# Side-chain substitutions in a minibinder against an AIG2-like protein

The target was a gamma-glutamylcyclotransferase AIG2-like domain-containing protein from Pseudomonadota.

Target sequence: MLYFAYGSNLNHFQMKRRCKDSVFLKKINLTNFKLTFRSKYRAADIEPKKNSIVPGALFEISKSDEKKLDVYEDYPVLYKKYYFTYYGKKVMTYTMTKKTLFAYPTERYLNVVKRGYKDCNLDNRILKKALKA

Starting minibinder sequence: SPEEKYEIFLENLEIDILADFDENDEDDVKLLEIFEEFKRKYKAEDLANYGVREVYEYFQKAAKAGSLEELFQ

Computed backbone of the complex, before any changes:
Amino acid sequence: MLYFAYGSNLNHFQMKRRCKDSVFLKKINLTNFKLTFRSKYRAADIEPKKNSIVPGALFEISKSDEKKLDVYEDYPVLYKKYYFTYYGKKVMTYTMTKKTLFAYPTERYLNVVKRGYKDCNLDNRILKKALKA
Amino acid sequence: SPEEKYEIFLENLEIDILADFDENDEDDVKLLEIFEEFKRKYKAEDLANYGVREVYEYFQKAAKAGSLEELFQ
């Protein structure tokens, strides 16, 4: 199945350990969503926003990988699943169940995300804007 | 199963602890020590209602306090 990552799972070292069957396919942008950080855990989330984009990575994952992601994302409590179409294919991603106010990520979490941007060759400008919200 | 969820939970927690791990950083080393102690003390049932990020915050607090003692009390 296809999975879209936009937070800590962009980090290839962590993603491969977390999801042993995962294969990085390519960087993509999710249109009409914005990137933010929220909840008491100060983790990445996305929400609908016209004319905004979220940089991220497309992965191929197995059913076993999805089960491991569900545990990591505390599905369905902290995150729920959102589906979109990319070139005629169904893609799964996680979005937070509650859209709480912006919360600046911890330095440790942010460093993981920044390394993921480097691993996937993503443009940091959107990340920098999300951190100023 | 609870046991399967527990194994997945511990694996993900270890991954987060080892992210950018510096063996020369006393805080990182202490965090790993607290994780090893946690694995000896807690079972699958104890974690059934906890999220990975929630337990990780406890580990950070325990590392600053210097021990795992009474972390969930």

All structures and binding effects described here came from computation rather than measurement.

## 1. I8W

Ile8, in the binder's first helix, lay against the target's Lys68 and Val71. When I8W was introduced into the starting sequence, predicted binding declined, and the substitution was dropped. The variant could not be placed on the target with confidence. Tryptophan's double ring may have been too large for a space that suited isoleucine.

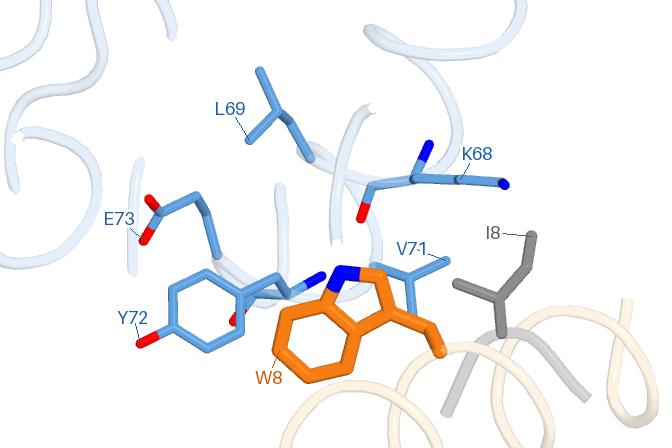
I8W laid onto the earlier pose, with the old side chain gray, the new one orange and target residues, including Lys68, Val71 and Tyr72, blue. Here and below, any dashes link polar atoms that lie close in one sampled model; the text follows the consensus of the predictions, so the two can differ.

## 2. I17Q

Ile17, also in helix 1, hydrogen-bonded through its backbone to target Arg108. With I17Q, the binder ended up binding worse in the prediction, so isoleucine stayed. No reliable bound arrangement emerged. Glutamine has the same backbone, so the old contact did not explain the loss, though the hydrophobic side chain may have helped hold this end of the helix in place.

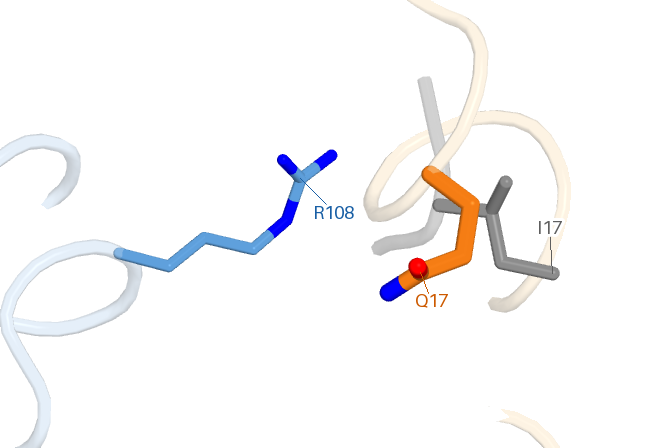
I17Q beside target Arg108.

## 3. E14D

Glu14 in helix 1 only grazed the target's Arg17. The E14D variant, set against the parent sequence, was predicted to be an equivalent binder and was not kept. Asp14 formed a salt bridge with Arg17, and the backbone of binder Asp16 gained a hydrogen bond to target Arg108. Binder Arg53, however, lost its bond to the backbone of target Tyr72, perhaps offsetting these gains.

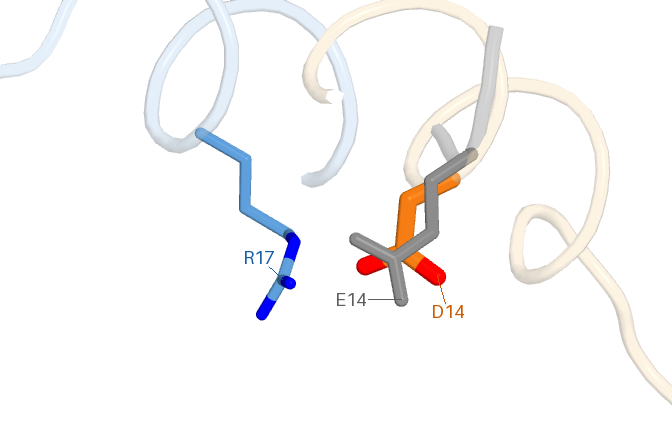
E14D beside target Arg17.

## 4. I8Y

I8Y put tyrosine in place of the isoleucine resting on target Lys68 and Val71. The modelled interaction suffered, and Ile8 was retained. As with tryptophan, the binder's position on the target became uncertain. The two results together suggested that this site had little room for a bulky aromatic ring.

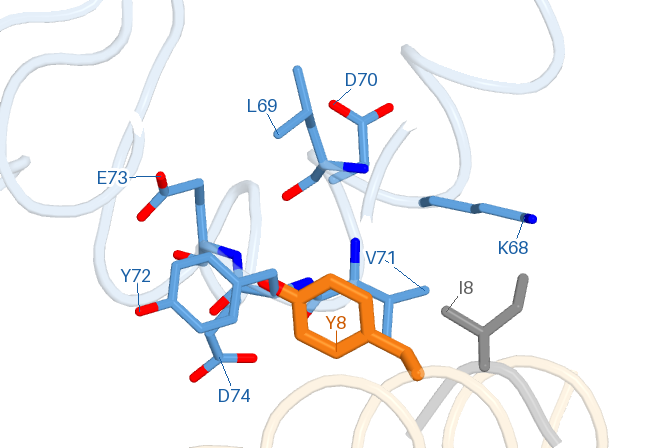
I8Y laid onto the earlier pose, among target residues including Lys68, Val71 and Tyr72.

## 5. D16N

Asp16 in helix 1 formed a salt bridge with target Arg18, and D16N removed its charge while preserving its shape. The computed verdict was neutral, leaving the parent sequence unchanged. Asn16 hydrogen-bonded to Arg18 and, through its backbone, to target Arg108. Binder Ala19 settled against target Gln14, while binder Arg53 lost its bond to the target's Tyr72 backbone. An uncharged hydrogen-bonding partner apparently sufficed for Arg18.

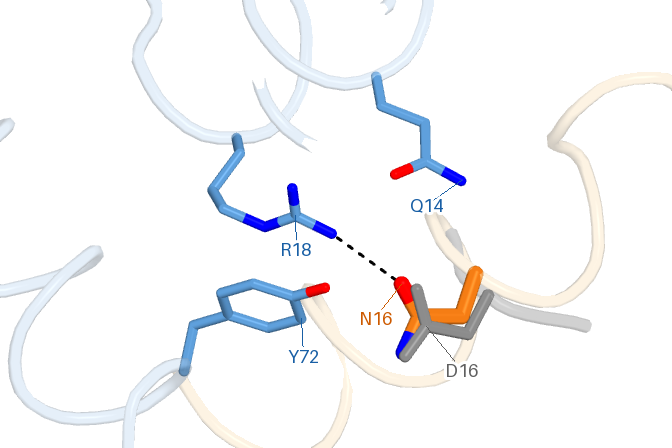
D16N with target Gln14, Arg18 and Tyr72.

## 6. A19D

Ala19, in the loop after helix 1, made only glancing contact with target Gln14 and Arg108. The predicted effect of A19D on binding was a large improvement, and this variant became the parent sequence.

On the target, Asp19 hydrogen-bonded to Asn11 and Gln14, lay against Phe13 and Gln14, and formed a salt bridge with Arg115. Binder Asp20 also paired with Arg115, and the binder's Asp16 backbone bonded to target Arg108, although binder Arg53 lost its bond to target Tyr72. The likely explanation was that a carboxylate could engage nearby amides and a positive charge, which alanine's methyl group had left unused.

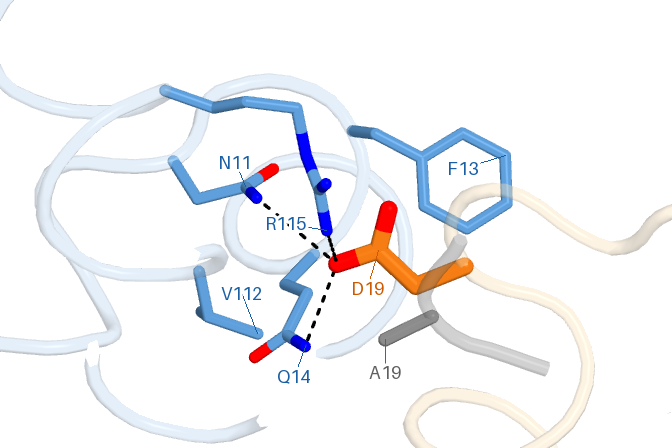
A19D with target Asn11, Phe13, Gln14, Val112 and Arg115.

## 7. E54I

Glu54, in the binder's fourth helix, rested on target Tyr41. When E54I was introduced, computed binding weakened, so glutamate stayed. Ile54 still met Tyr41, but binder Asn12 lost its packing against target Arg18, and binder Asp16 and Asp28 lost salt bridges to target Arg18 and Arg108, respectively. These distant losses suggested a shift in how the binder sat.

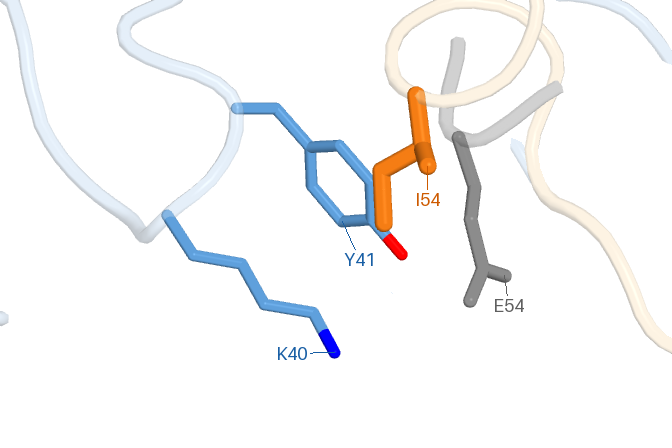
E54I beside target Lys40 and Tyr41.

## 8. F59L

Phe59 in helix 4 had no consistent contact with the target. With F59L, the binder was expected to bind about as well as before, and the substitution was not adopted. Leu59 likewise stayed off the interface. Binder Arg53 gained contact with target Ala43 and a bond to the target's Tyr72 backbone, while binder Asp19 traded its hydrogen bond to target Asn11 for a backbone bond to target Arg108. These rearrangements seemingly amounted to little.

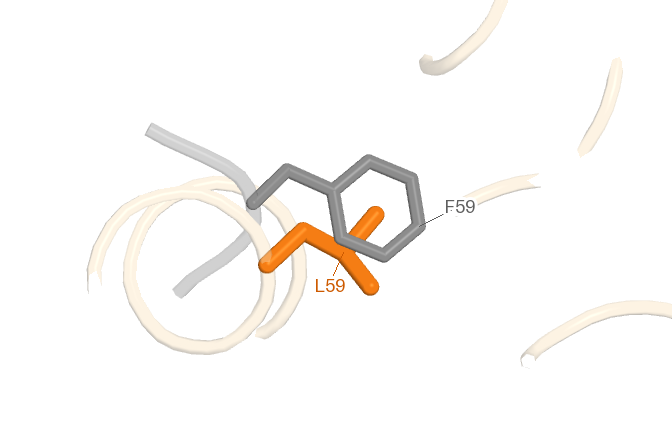
F59L, with no target residue near enough to be drawn.

## 9. L18V

Leu18, at the end of helix 1, brushed the target's Phe13. The L18V variant was modelled as a binder on a par with the parent sequence, which kept its leucine. The shorter valine made no lasting target contact, suggesting that the light touch on Phe13 had contributed little.

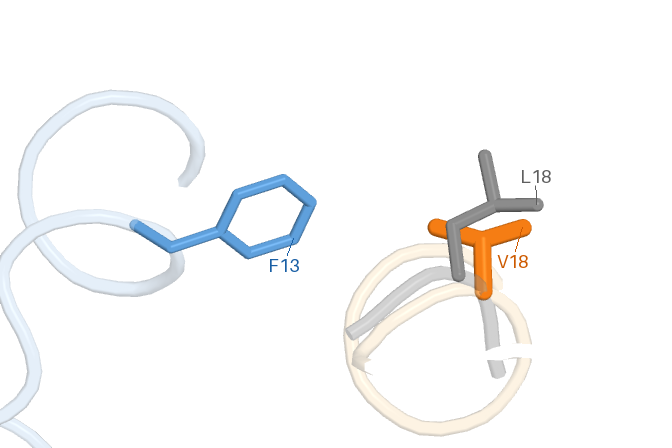
L18V near target Phe13.

## 10. Y56F

Tyr56 in helix 4 lay against target Arg108 and hydrogen-bonded to it. The predicted interaction benefited from Y56F, which joined A19D in the parent sequence. Phe56 kept the packing without the hydrogen bond, and binder Arg53 gained contact with target Ala43 and a bond to the target's Tyr72 backbone. A hydroxyl must shed water to enter an interface, and this one's bond may not have repaid that cost.

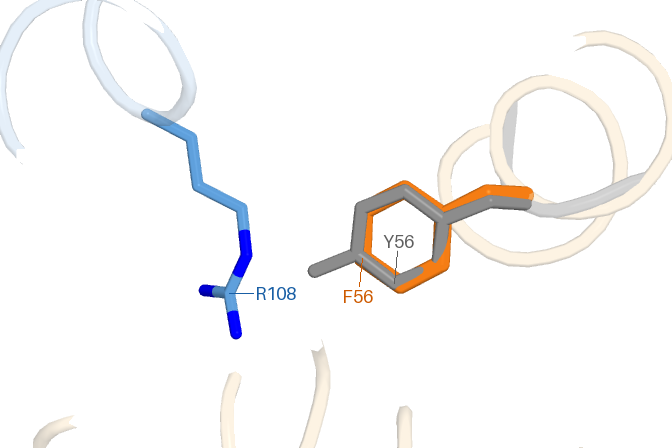
Y56F beside target Arg108.

## 11. E11F

Glu11 in helix 1 had only marginal contact with target Lys20 and Lys68 in this parent sequence. For E11F, the computed verdict was a large loss, and the variant was discarded. It yielded no dependable model of the complex. Glu11 had formed a salt bridge with Lys68 in the starting design, and its negative charge may have suited this basic patch even without a close pairing.

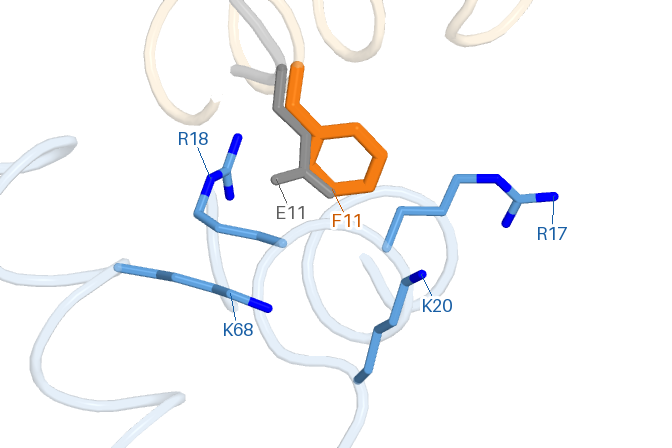
E11F with target Arg17, Arg18, Lys20 and Lys68.

## 12. R53K

Arg53 in helix 4 touched the target's Tyr41, Ala43 and Tyr72, bonded to the Tyr72 backbone and formed a salt bridge with target Glu73. The predicted effect of R53K was neutral, so arginine remained. Lys53 kept both polar interactions and lay against target Tyr41 and Leu78, while binder Lys5 slipped off target Val71. Either long, positive side chain seemed able to serve here.

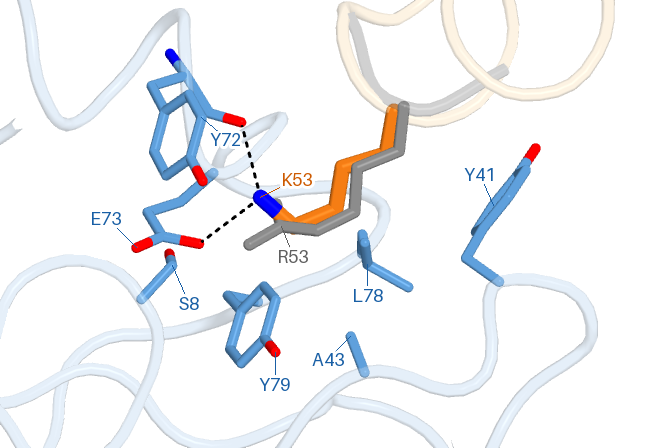
R53K among target residues including Tyr41, Ala43, Tyr72, Glu73 and Leu78.

## 13. F9I

Phe9 in helix 1 scarcely reached target Val71. When F9I was introduced, modelled binding improved, and the substitution was carried forward. Ile9 had no regular target contact. Binder Asp16 switched its salt bridge from target Arg18 to Arg108, and binder Leu18 met target Phe13, while binder Lys5 and Phe56 eased away from target Val71 and Arg108, respectively. The benefit was probably indirect, perhaps through altered packing of the binder's helices.

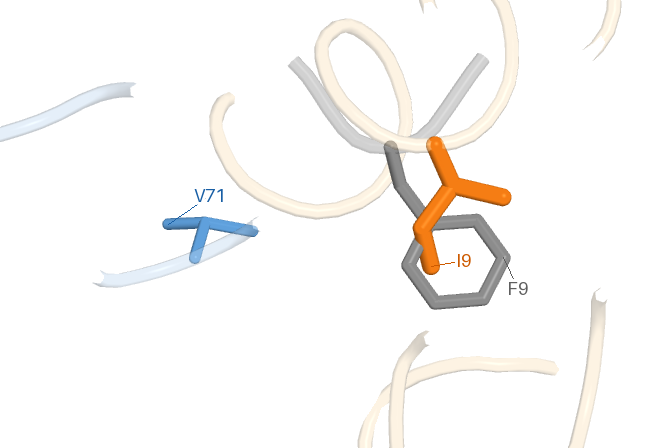
F9I near target Val71.

## 14. K5R

Lys5, early in helix 1, now only skimmed target Val71. With K5R, predicted binding ended up about where it had been, and lysine was retained. Arg5 made the same faint contact, as might be expected of a like-charged exchange at the edge of an interface.

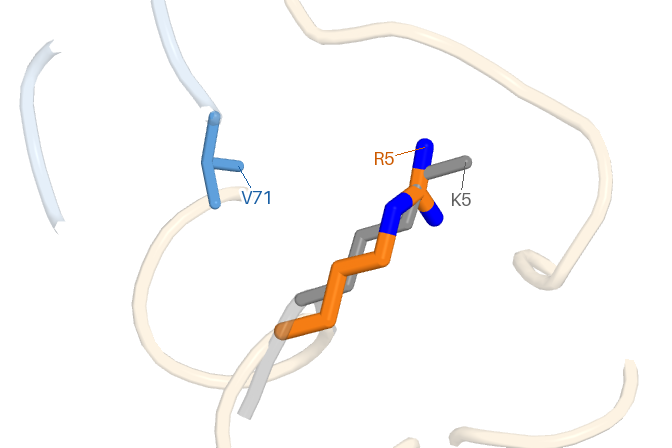
K5R near target Val71.

## 15. D19M

The binder's loop residue Asp19 engaged target Asn11, Phe13, Gln14 and Arg115. The D19M variant, set against the parent sequence, was a weaker predicted binder and was set aside. Met19 touched all of these residues and target Val112, but made neither the hydrogen bonds nor the salt bridge. Broader packing apparently could not replace those polar interactions.

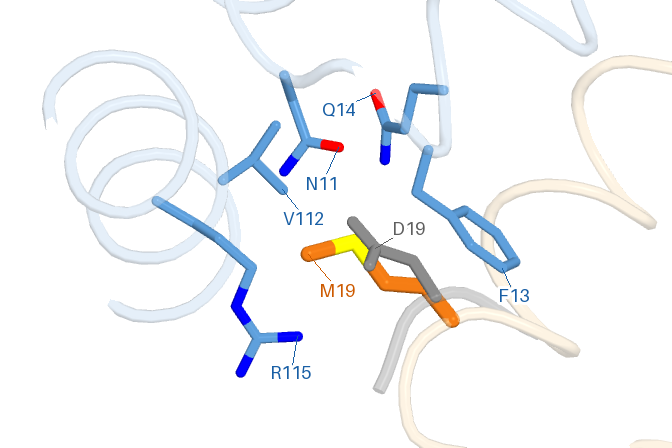
D19M with target Asn11, Phe13, Gln14, Val112 and Arg115.

## 16. R53V

In this parent sequence, binder Arg53 lay against target Tyr41 and Ala43 and paired with target Glu73. The computed interaction suffered with R53V, so arginine stayed. Val53 touched target Tyr41 and Leu78 but formed no salt bridge. Elsewhere, binder Lys5 regained target Val71 and binder Leu18 left target Phe13. Lysine had met Tyr41 and Leu78 without penalty, which pointed to the missing charge and reach as the likely cause.

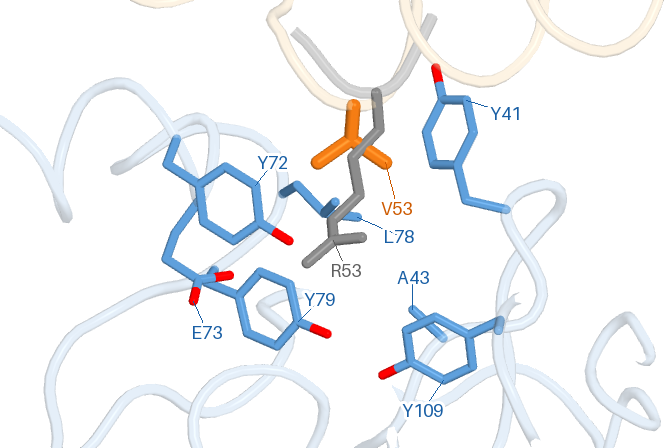
R53V among target residues including Tyr41, Ala43, Glu73 and Leu78.

## 17. D19A

D19A returned alanine to the loop position where aspartate contacted target Asn11, Phe13, Gln14 and Arg115. The predicted verdict was a large loss, and Asp19 was kept. Ala19 held only the contact with Gln14. It lacked both aspartate's polar bonds and methionine's wider packing, which plausibly explained why it cost more than methionine had.

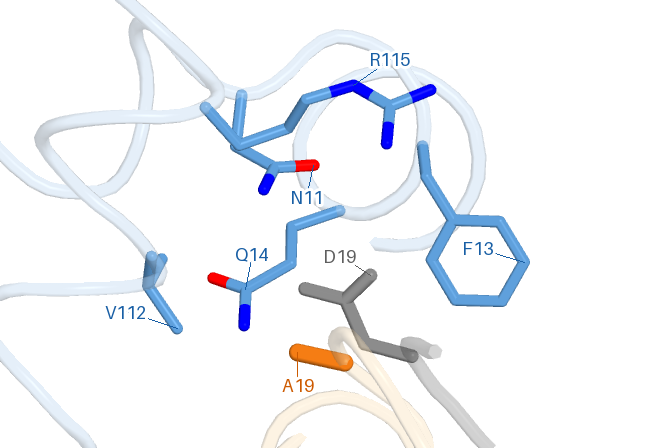
D19A with target Asn11, Phe13, Gln14, Val112 and Arg115.

## 18. F59L

Phe59 in helix 4 still had no stable target contact when F59L was tried in the current parent sequence. The modelled effect was an improvement, and the substitution was adopted. Leu59 remained off the interface, but binder Glu4 paired with target Lys67 and binder Phe56 returned to target Arg108. Binder Asp16 moved its salt bridge back to target Arg18, and binder Leu18 lost target Phe13.

The same substitution had been neutral before Y56F and F9I were present. Its effect therefore seemed to depend on the surrounding sequence, possibly through packing within the binder.

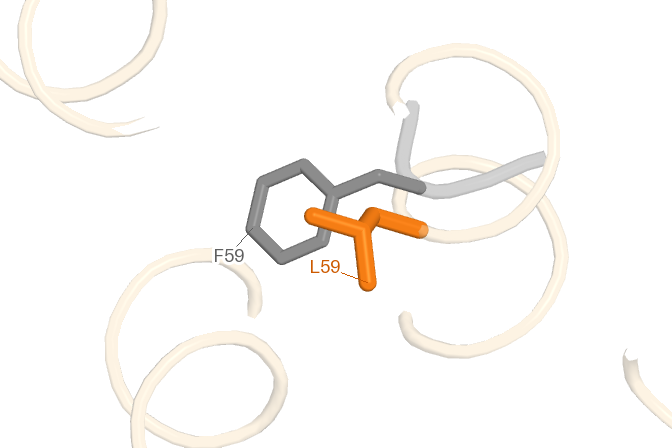
F59L, with no target residue within drawing distance.

## 19. F56L

Phe56 in helix 4 rested against target Arg108. When F56L was introduced, predicted binding held steady, and the parent sequence stood. Leu56 made no persistent target contact, and salt bridges were lost from binder Asp16 to target Arg18 and from binder Asp19 and Asp20 to target Arg115. The contacts did not explain why this cost so little, but the aromatic ring appeared dispensable.

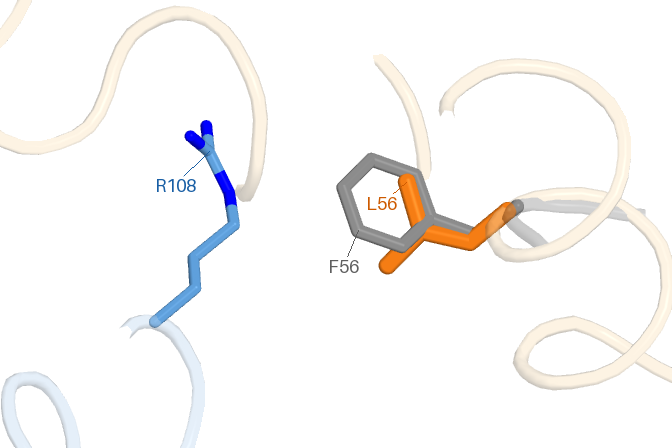
F56L near target Arg108.

## The final design

The best design carried F9I, A19D, Y56F and F59L. It was predicted to bind far better than the starting sequence, with a confidently modelled interface.

Final sequence: SPEEKYEIILENLEIDILDDFDENDEDDVKLLEIFEEFKRKYKAEDLANYGVREVFEYLQKAAKAGSLEELFQ

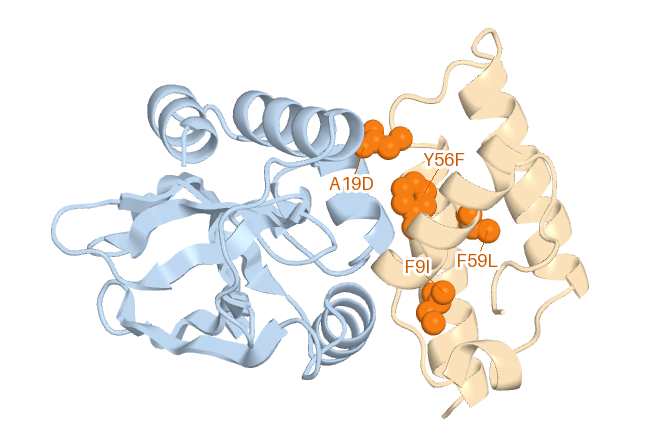
The final complex, with the target pale blue, the binder pale orange and the side chains changed by F9I, A19D, Y56F and F59L as orange spheres.

## What this target wants from a binder

Above all, the predictions favored aspartate at binder position 19, where it met target Asn11, Gln14 and Arg115, with binder Asp20 alongside. They also favored a long, positive side chain at position 53, either arginine or lysine, to lie against target Tyr41 and reach Glu73.

Along binder helix 1, they favored isoleucine at position 8 against target Lys68 and Val71, glutamate at 11, isoleucine at 17, and aspartate or asparagine at 16 facing target Arg18. Binder Glu4, Asn12, Ile15 and Val52 also lined the interface but were never varied. Position 56 did best with a nonpolar side chain. Away from the target, isoleucine at 9 and leucine at 59 were preferred to phenylalanine, the latter only in the later parent sequence.

The predictions argued against large aromatic rings at binder positions 8 and 11, glutamine at 17, and nonpolar replacements for the charged residues at 19, 53 and 54.